# Single edits to a nanobody directed at an archaeal Rieske protein

The target is a Rieske (2Fe-2S) protein from Archaea.

Target sequence: MTKIFLANYEEIPENGIKKIDFGGRPSIIIKYKGRIFAYIDVCTHLGGPLNLDNDVLRCEWHDSTFDVITGKAKSGPAPKDSKLIRLPVIIEEGKIYYVYEE

Starting nanobody (VHH), numbered sequentially along the chain: QVQLQESGGGLVQAGGSLRLSCAASEHSDSLFVVGWFRQAPGKEREFVAAILWINGRTYYADSVKGRFTISRDNAKRTQYLQMSSLKPEDTAVYYCAADYVFYGPDGTSYYEYWGQGTQVTVSS

In silico complex, binder last:
């Protein structure tokens, strides 16, 4: 199985965010209640960057919000049925890896 | 909301086989891992097996390796746990679970969605 190291689990602060560049695509890794979530850092409204605001991801440009767990749009100008692009990841031996399809 | 339903449990003699099924509701968004856990009376729930949606990679607890096989039928949105060479120690309630991230066989169980469980009883 081909996998790519993204970050150490412990380096992501609880209720925190790490911005990374994944293959030229801005991406985010969030730790929320000890759980890891990874997304392409592109709001579904007009592509603005996201940050963690308590229990939602908030776009810095026009305040769209997204559910941290599911990535679904919750409020603001983002289309209500839209969702963030998730990066498929696993955690092995305290390391967060992106995993390829196949 | 994703809902999971197990079936296929029952009573079986030691050495026998059972196949558990886990059906996902029609509104499964983007689940990346499906797993099976089990809990015997008075014991903590333990990991049994998992399969990654994206690439089909499987993981097993040491206690079931070589005896249990997890698989997925994408067309039916159903996952299966084939249990063979069953032992009385396998007696437990078996739970199907699903999540967006896999934390390994020994990791903490952070699965978002859980079924109600199905009883498996293995008589000696």
């Amino acid at each position: 199985m081909t996998k790519i190291f993204l970050a150490n689990y412990e380096e992501i602060p609880e209720n925190g965010i790490k911005k990374i560049d994944f293959g030229g695509r801005p991406s985010i890794i969030i730790k929320y209640k000890g759980r890891i979530f990874a997304y392409i850092d592109v709001c579904t409204h007009l592509g603005g960057p996201l940050n963690l605001d308590n229990d939602v991801l908030r776009c810095e440009w026009h305040d769209s919000t997204f559910d941290v767990i599911t990535g679904k749009a919750k409020s603001g100008p983002a289309p209500k049925d839209s969702k963030l692009i998730r990066l498929p990841v696993i955690i092995e031996e305290g390391k967060i890896y992106y995993v390829y399809e196949e | 909301q994703v809902q999971l339903q197990e079936s296929g449990g029952g009573l079986v003699q030691a050495g026998g086989s059972l196949r558990l099924s886990c059906a996902a509701s029609e509104h499964s968004d983007s689940l990346f891992v499906v797993g099976w856990f089990r809990q015997a009376p008075g014991k903590e729930r333990e990991f049994v097996a998992a399969i990654l949606w994206i690439n089909g990679r499987t993981y097993y607890a040491d206690s079931v390796k070589g005896r249990f096989t997890i698989s997925r039928d994408n067309a039916k949105r159903t996952q299966y746990l084939q249990m063979s060479s069953l032992k009385p120690e396998d007696t437990a309630v078996y739970y199907c679970a699903a999540d967006y991230v896999f934390y390994g066989p020994d990791g903490t169980s952070y699965y978002e969605y859980w079924g109600q469980g199905t009883q498996v009883t293995v008589s000696s």

Each reported effect rests on a model's assessment of the interface, so structures and outcomes alike are computed rather than measured.

## 1. Y110->L

Y110->L is predicted to reduce target engagement relative to the working design, the best sequence so far and at this point the starting one. Binder Y110, in CDR3, packs against target R35 and hydrogen bonds to it through its own backbone. The mutant yields no reliable pose. Leucine keeps the backbone groups, so the loss probably lies with the ring, a flat surface well suited to an arginine side chain. The edit is dropped.

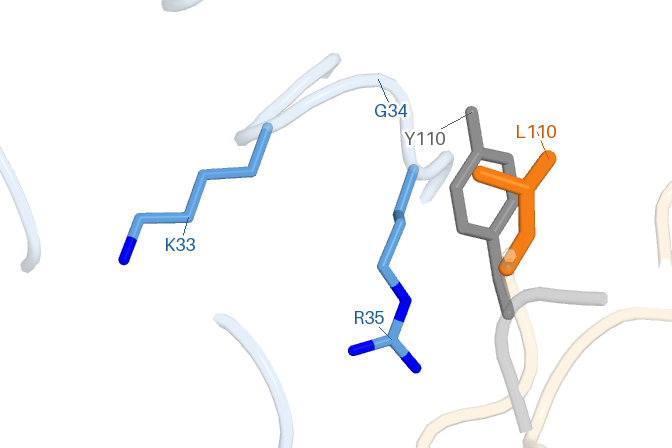
Y110->L beside target K33, G34 and R35, with the old side chain in gray, the new one in orange and target residues in blue. These views use one predicted model apiece and draw its polar contacts as dashes; the description keeps to bonds found in a majority of the models.

## 2. Y103->R

Y103->R hurts predicted binding severely. Binder Y103, in CDR3, lies against target R35 and I91 and hydrogen bonds to the backbone of I36. With arginine, the nanobody cannot be placed with confidence. The edit removes an aromatic surface and puts a positive charge near R35, and either could account for the result. Y103 stays.

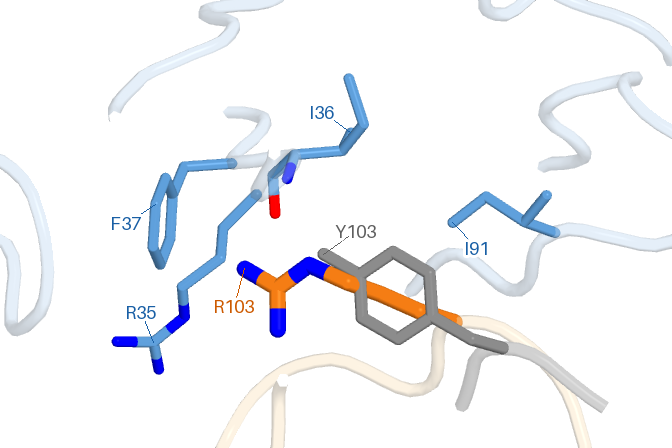
Y103->R laid onto the earlier design's pose, with target R35, I36, F37 and I91.

## 3. Y100->M

Under Y100->M, modelled binding is much worse. Binder Y100, also in CDR3, packs against target I69 and R86, and no dependable complex emerges for the mutant. Methionine is hydrophobic but narrow and flexible, which suggests that the site needs the broad, rigid tyrosine ring to cover both an aliphatic side chain and an arginine. The edit is discarded.

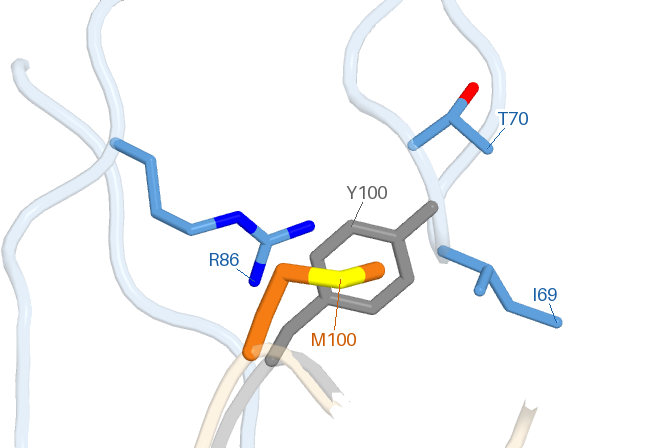
Y100->M with target I69, T70 and R86.

## 4. F102->W

One would expect the F102->W mutant to bind far more weakly than the working design. Binder F102, in CDR3, rests on target I90, and its backbone hydrogen bonds to the backbone of I91, as in the pairing of adjacent strands. The mutant's placement is uncertain. Tryptophan preserves aromatic character, but its larger ring system may not fit against I90 while the backbones stay in register. F102 is retained.

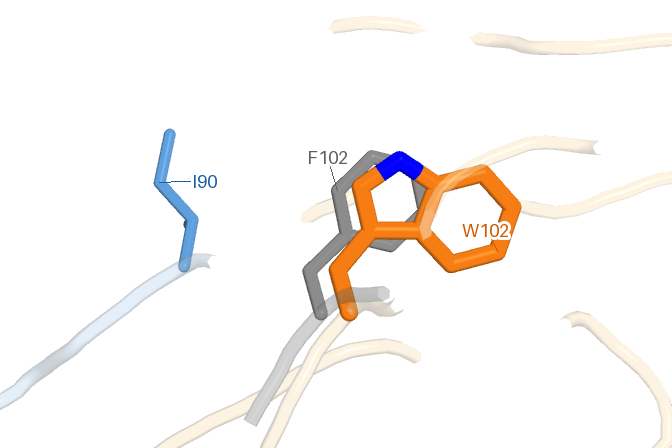
F102->W with target I90.

## 5. Y59->I

Predicted engagement falls sharply with Y59->I. Binder Y59, in CDR2, only grazes target M1, I90 and E92, yet the mutant has no trustworthy pose. Such light contacts do not explain so large an effect. The tyrosine may support the nanobody's own binding surface in a way that the shorter, branched isoleucine cannot. The working design is unchanged.

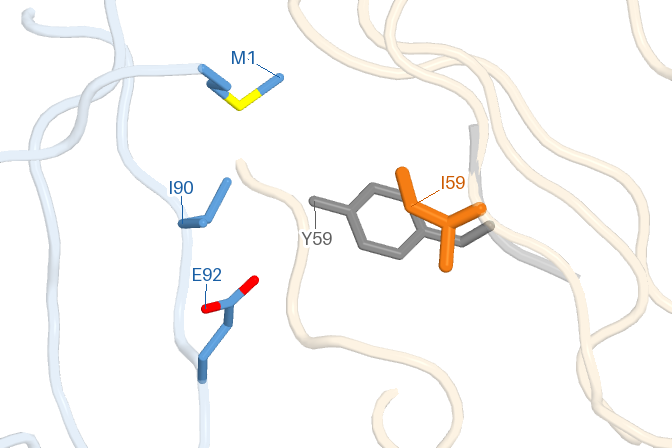
Y59->I with target M1, I90 and E92.

## 6. V101->T

V101->T helps binding in the model. Binder V101, in CDR3, packs against target V89. Threonine keeps that contact and adds a hydrogen bond to the backbone of target I36, while binder I54 loses its packing on target Y100. Threonine has nearly the shape of valine, with a hydroxyl in place of a methyl, so the gain plausibly comes from reaching a polar backbone group without adding bulk. T101 enters the working design.

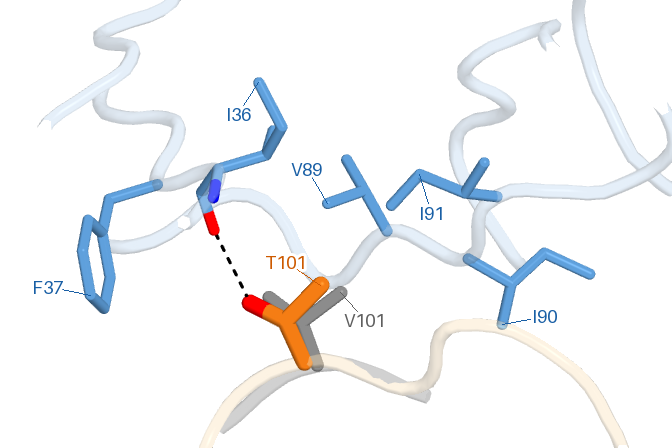
V101->T with target I36, F37, V89, I90 and I91.

## 7. S30->D

With S30->D, computed binding is better. Binder S30, in CDR1, makes only marginal contact with target K83 and R86. Aspartate forms salt bridges with both and packs against R86, and binder F102 gains a backbone hydrogen bond with the backbone of target V89. A carboxylate complements this positively charged loop as a neutral serine cannot, which is the likely source of the improvement. D30 is carried forward with T101.

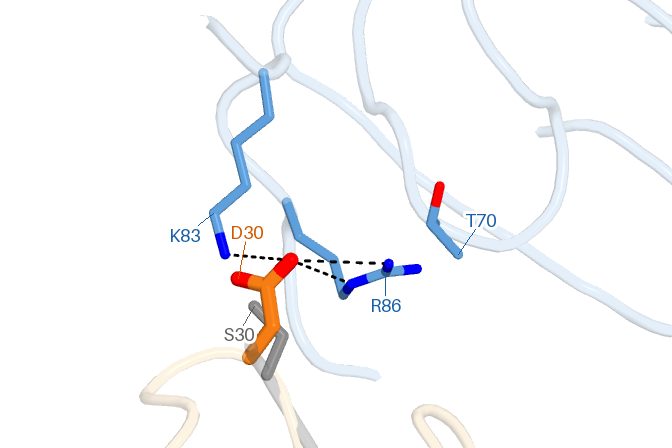
S30->D with target T70, K83 and R86.

## 8. S109->E

The S109->E mutant is expected to bind about as tightly as the working design. Binder S109, in CDR3, has no persistent target contact. E109 hydrogen bonds to target R35 through its backbone, but its carboxylate forms no salt bridge. Elsewhere, binder H27, N55 and T101 gain packing on target K72, E101 and I91, respectively, while binder Y110 loses its packing on R35. These changes may offset one another, and the edit is not adopted.

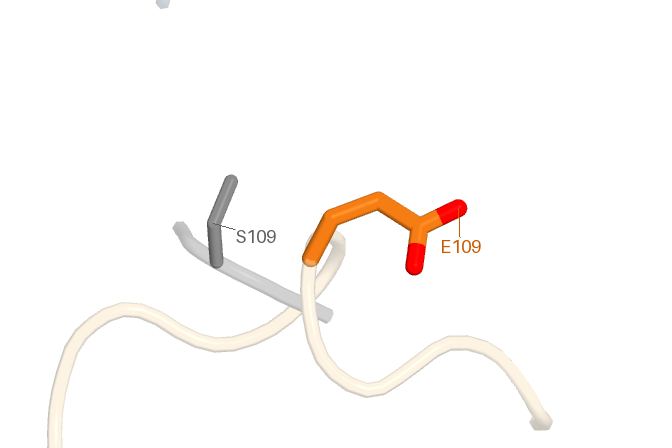
S109->E, with no target residue near enough to be drawn.

## 9. R57->N

Predicted engagement after R57->N is comparable to that of the working design. Binder R57, in CDR2, packs against target M1; its salt bridge with target E92 in the starting complex is already absent. Asparagine makes no lasting contact, and the backbone hydrogen bond between binder F102 and target V89 disappears. Neither lost interaction seems to contribute much. With no gain from the edit, R57 remains.

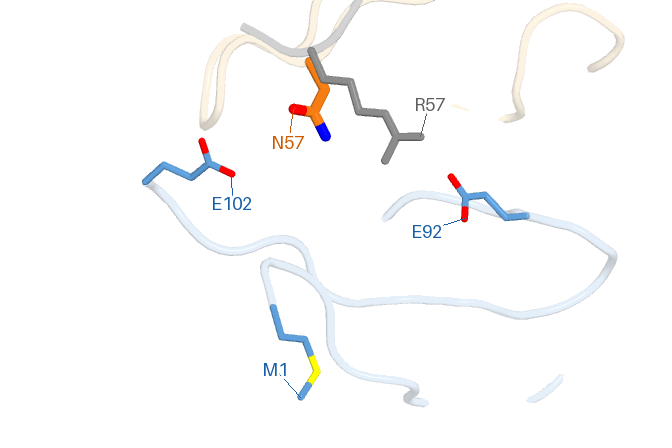
R57->N with target M1, E92 and E102.

## 10. Y100->M

Y100->M, now made alongside D30 and T101, greatly hurts modelled binding. In this background binder Y100 packs against target T70 as well as I69 and R86. Methionine again leaves the pose unresolved. The contacts added by the accepted edits evidently do not make up for the missing ring, and Y100 is kept.

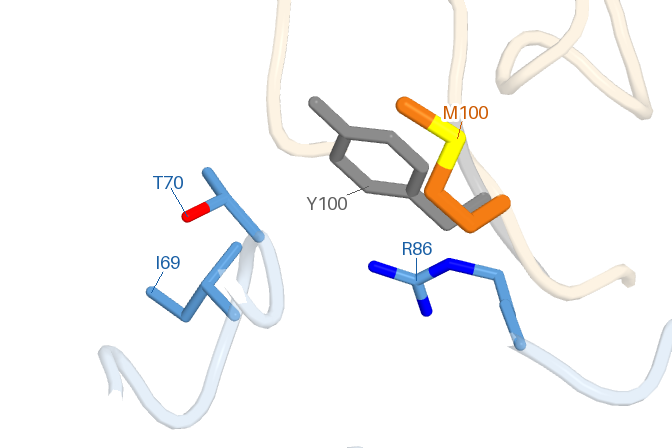
Y100->M with target I69, T70 and R86.

## 11. T101->M

Under T101->M, predicted binding is far worse. Binder T101 packs against target V89 and hydrogen bonds to the backbone of I36. Methionine packs more widely, on I36, V89 and I91, but gives up that bond, and the backbone link from binder F102 to V89 is also lost.

Valine lacks the hydroxyl too and still supports the complex, so size and shape probably matter here. A long side chain may touch more of the target while pushing CDR3 out of its preferred position. T101 stays.

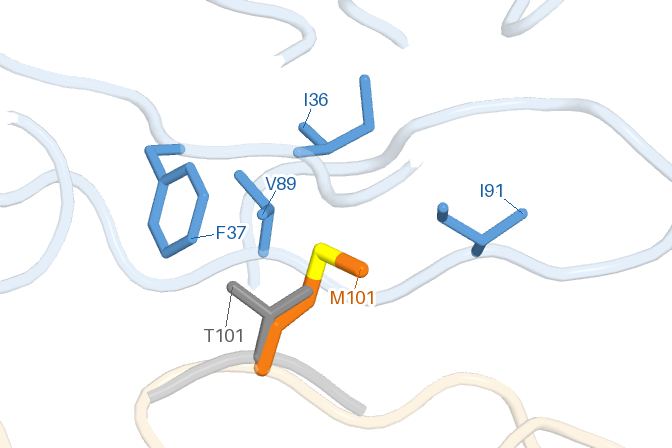
T101->M with target I36, F37, V89 and I91.

## 12. Y103->D

One would expect much weaker binding from the Y103->D mutant. In the working design, binder Y103 packs against target R35, I36 and I91 and hydrogen bonds to the I36 backbone. Aspartate keeps only the I91 contact and forms no salt bridge with R35. The disruption spreads: binder T101 loses its hydrogen bond to I36 and its packing on V89, and binder F102 loses its backbone bond to V89.

Both charges fare badly at this position, which suggests that the tyrosine's ring and reach are needed to seat the loop. The edit is rejected.

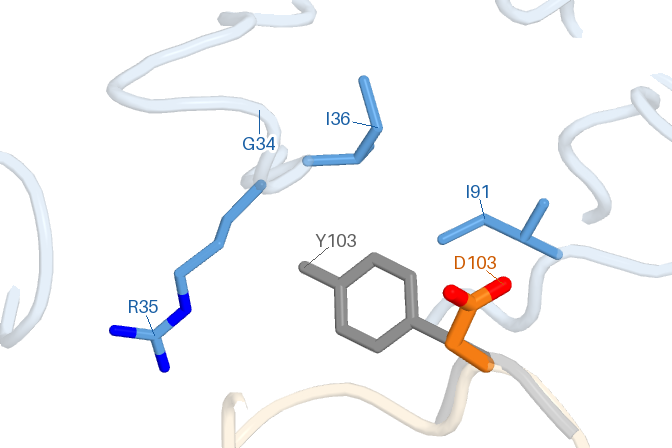
Y103->D with target G34, R35, I36 and I91.

## 13. W53->R

W53->R improves predicted engagement relative to the working design. Neither tryptophan nor arginine at this CDR2 position holds a steady contact with the target. Nearby, binder F32 trades packing on target I90 and V99 for packing on R86, binder I54 picks up V99, and the backbone bond between binder F102 and target V89 is lost. The effect may be indirect, through an adjustment of CDR1 and CDR2, but the contacts give no clear cause. R53 joins D30 and T101 in the working design.

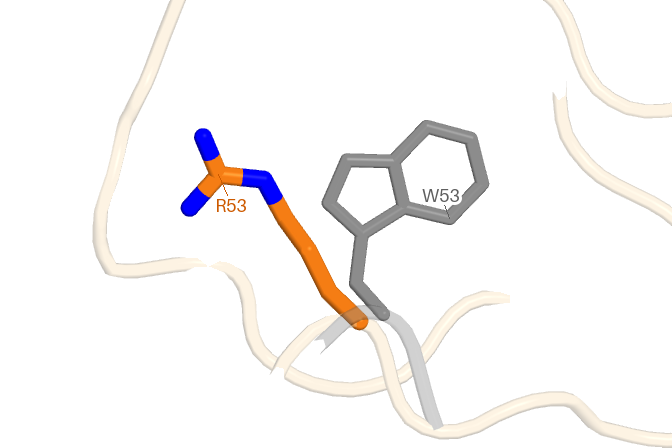
W53->R, with no target residue close enough to be shown.

## 14. S109->E

S109->E, this time in the presence of R53, hurts computed binding. Binder S109 has no stable target contact, and glutamate only brushes target R35, without the backbone hydrogen bond seen in mutant 8. Binder F32 shifts from target R86 back to I90 and V99, and binder T101 gains I91. Binder R57 loses M1, and binder Y110 again loses R35.

In neither background does the added charge pair with R35. An edit that is neutral in one design can thus be unfavorable in a close relative. S109 is retained.

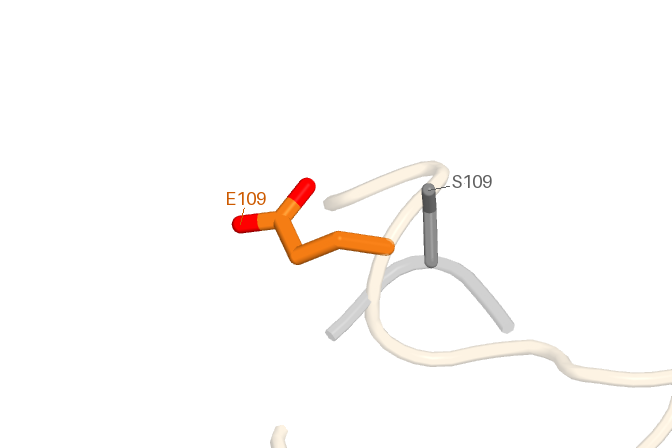
S109->E, with no target residue within drawing range.

## 15. G107->Q

With G107->Q, modelled binding is worse. Neither residue at this CDR3 position contacts the target consistently. The surrounding changes resemble those of mutant 14: binder F32 moves from target R86 to I90 and V99, binder R57 loses M1, and binder Y110 loses R35. Binder I54 also regains target Y100. Glycine may permit a loop conformation that glutamine disfavors, although the contacts do not establish this. The edit is left out.

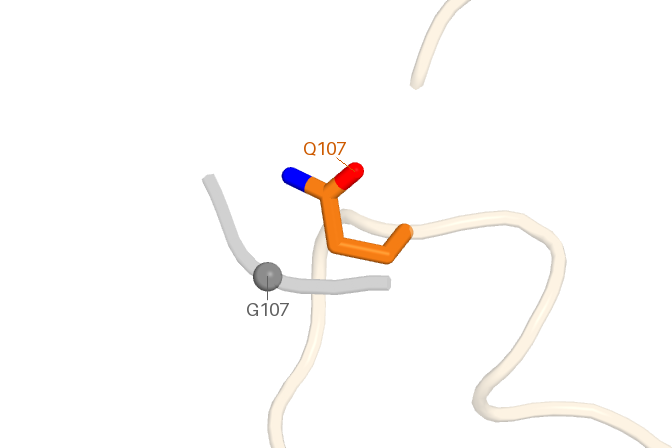
G107->Q, with the old binder laid onto the new pose and no target residue near enough to be drawn.

## 16. Y100->E

The Y100->E mutant is expected to bind far more weakly than the working design. Binder Y100 packs against target I69 and R86, and glutamate gives no credible pose. A carboxylate could in principle pair with R86, but it is a poor partner for I69. Together with the methionine results, this points to a need for the ring that neither charge nor a flexible hydrophobic chain meets. Y100 stays.

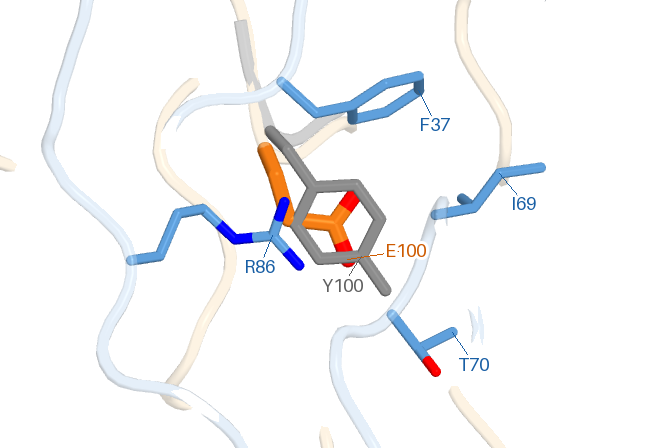
Y100->E laid onto the earlier design's pose, with target F37, I69, T70 and R86.

## 17. F102->E

Predicted engagement is greatly reduced by F102->E. Binder F102 packs against target I90 and pairs with the backbone of I91, whereas the mutant cannot be positioned reliably. Glutamate has the same backbone groups, but it probably brings a charge onto a nonpolar surface. Given the tryptophan result, this site appears selective for both size and hydrophobicity. F102 is kept.

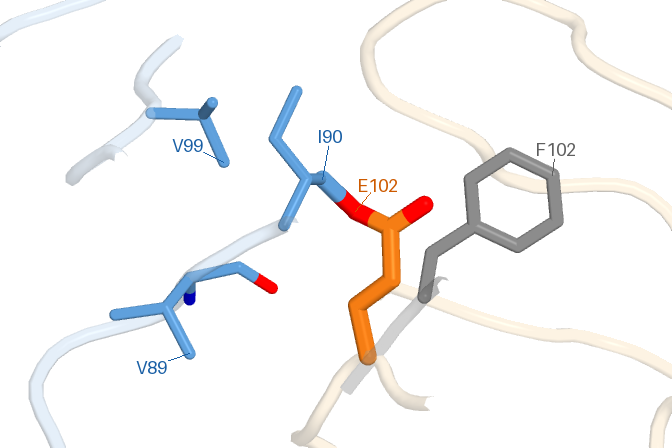
F102->E with target V89, I90 and V99.

## The final design

The best design overall carries S30->D/W53->R/V101->T. Its interface is modelled with confidence, and it is predicted to bind far better than the starting nanobody.

Final sequence: QVQLQESGGGLVQAGGSLRLSCAASEHSDDLFVVGWFRQAPGKEREFVAAILRINGRTYYADSVKGRFTISRDNAKRTQYLQMSSLKPEDTAVYYCAADYTFYGPDGTSYYEYWGQGTQVTVSS

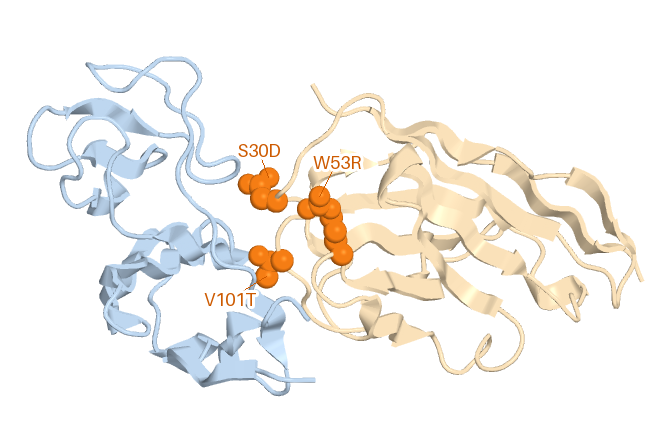
The whole final complex, with the target in pale blue, the binder in pale orange and the side chains that differ from the start as orange spheres.

## What this target favors

The predictions favor an interface carried by binder positions 100 to 103 in CDR3. Position 100 prefers tyrosine against target I69 and R86. Position 101 prefers a small, branched residue on V89, with threonine also reaching the I36 backbone. Position 102 prefers phenylalanine on I90, its backbone paired with I91, and position 103 prefers tyrosine packed on I91 and hydrogen bonded to the I36 backbone.

Around this core, the models favor acidic residues that actually reach the target's basic ones. Binder D30 pairs with target K83 and R86. Binder D99 and E112, neither of them varied, pair with target R35, against which binder Y110 also packs. Binder F32 and I54, likewise unvaried, cover target P88. Arginine is preferred to tryptophan at binder position 53 for reasons that remain unclear, while position 57 tolerates asparagine.

The predictions argue against replacing the CDR3 aromatics with charged or aliphatic residues, enlarging position 101 or 102, and adding glutamate at 109. They also favor keeping binder Y59 and G107, although these make little or no contact with the target.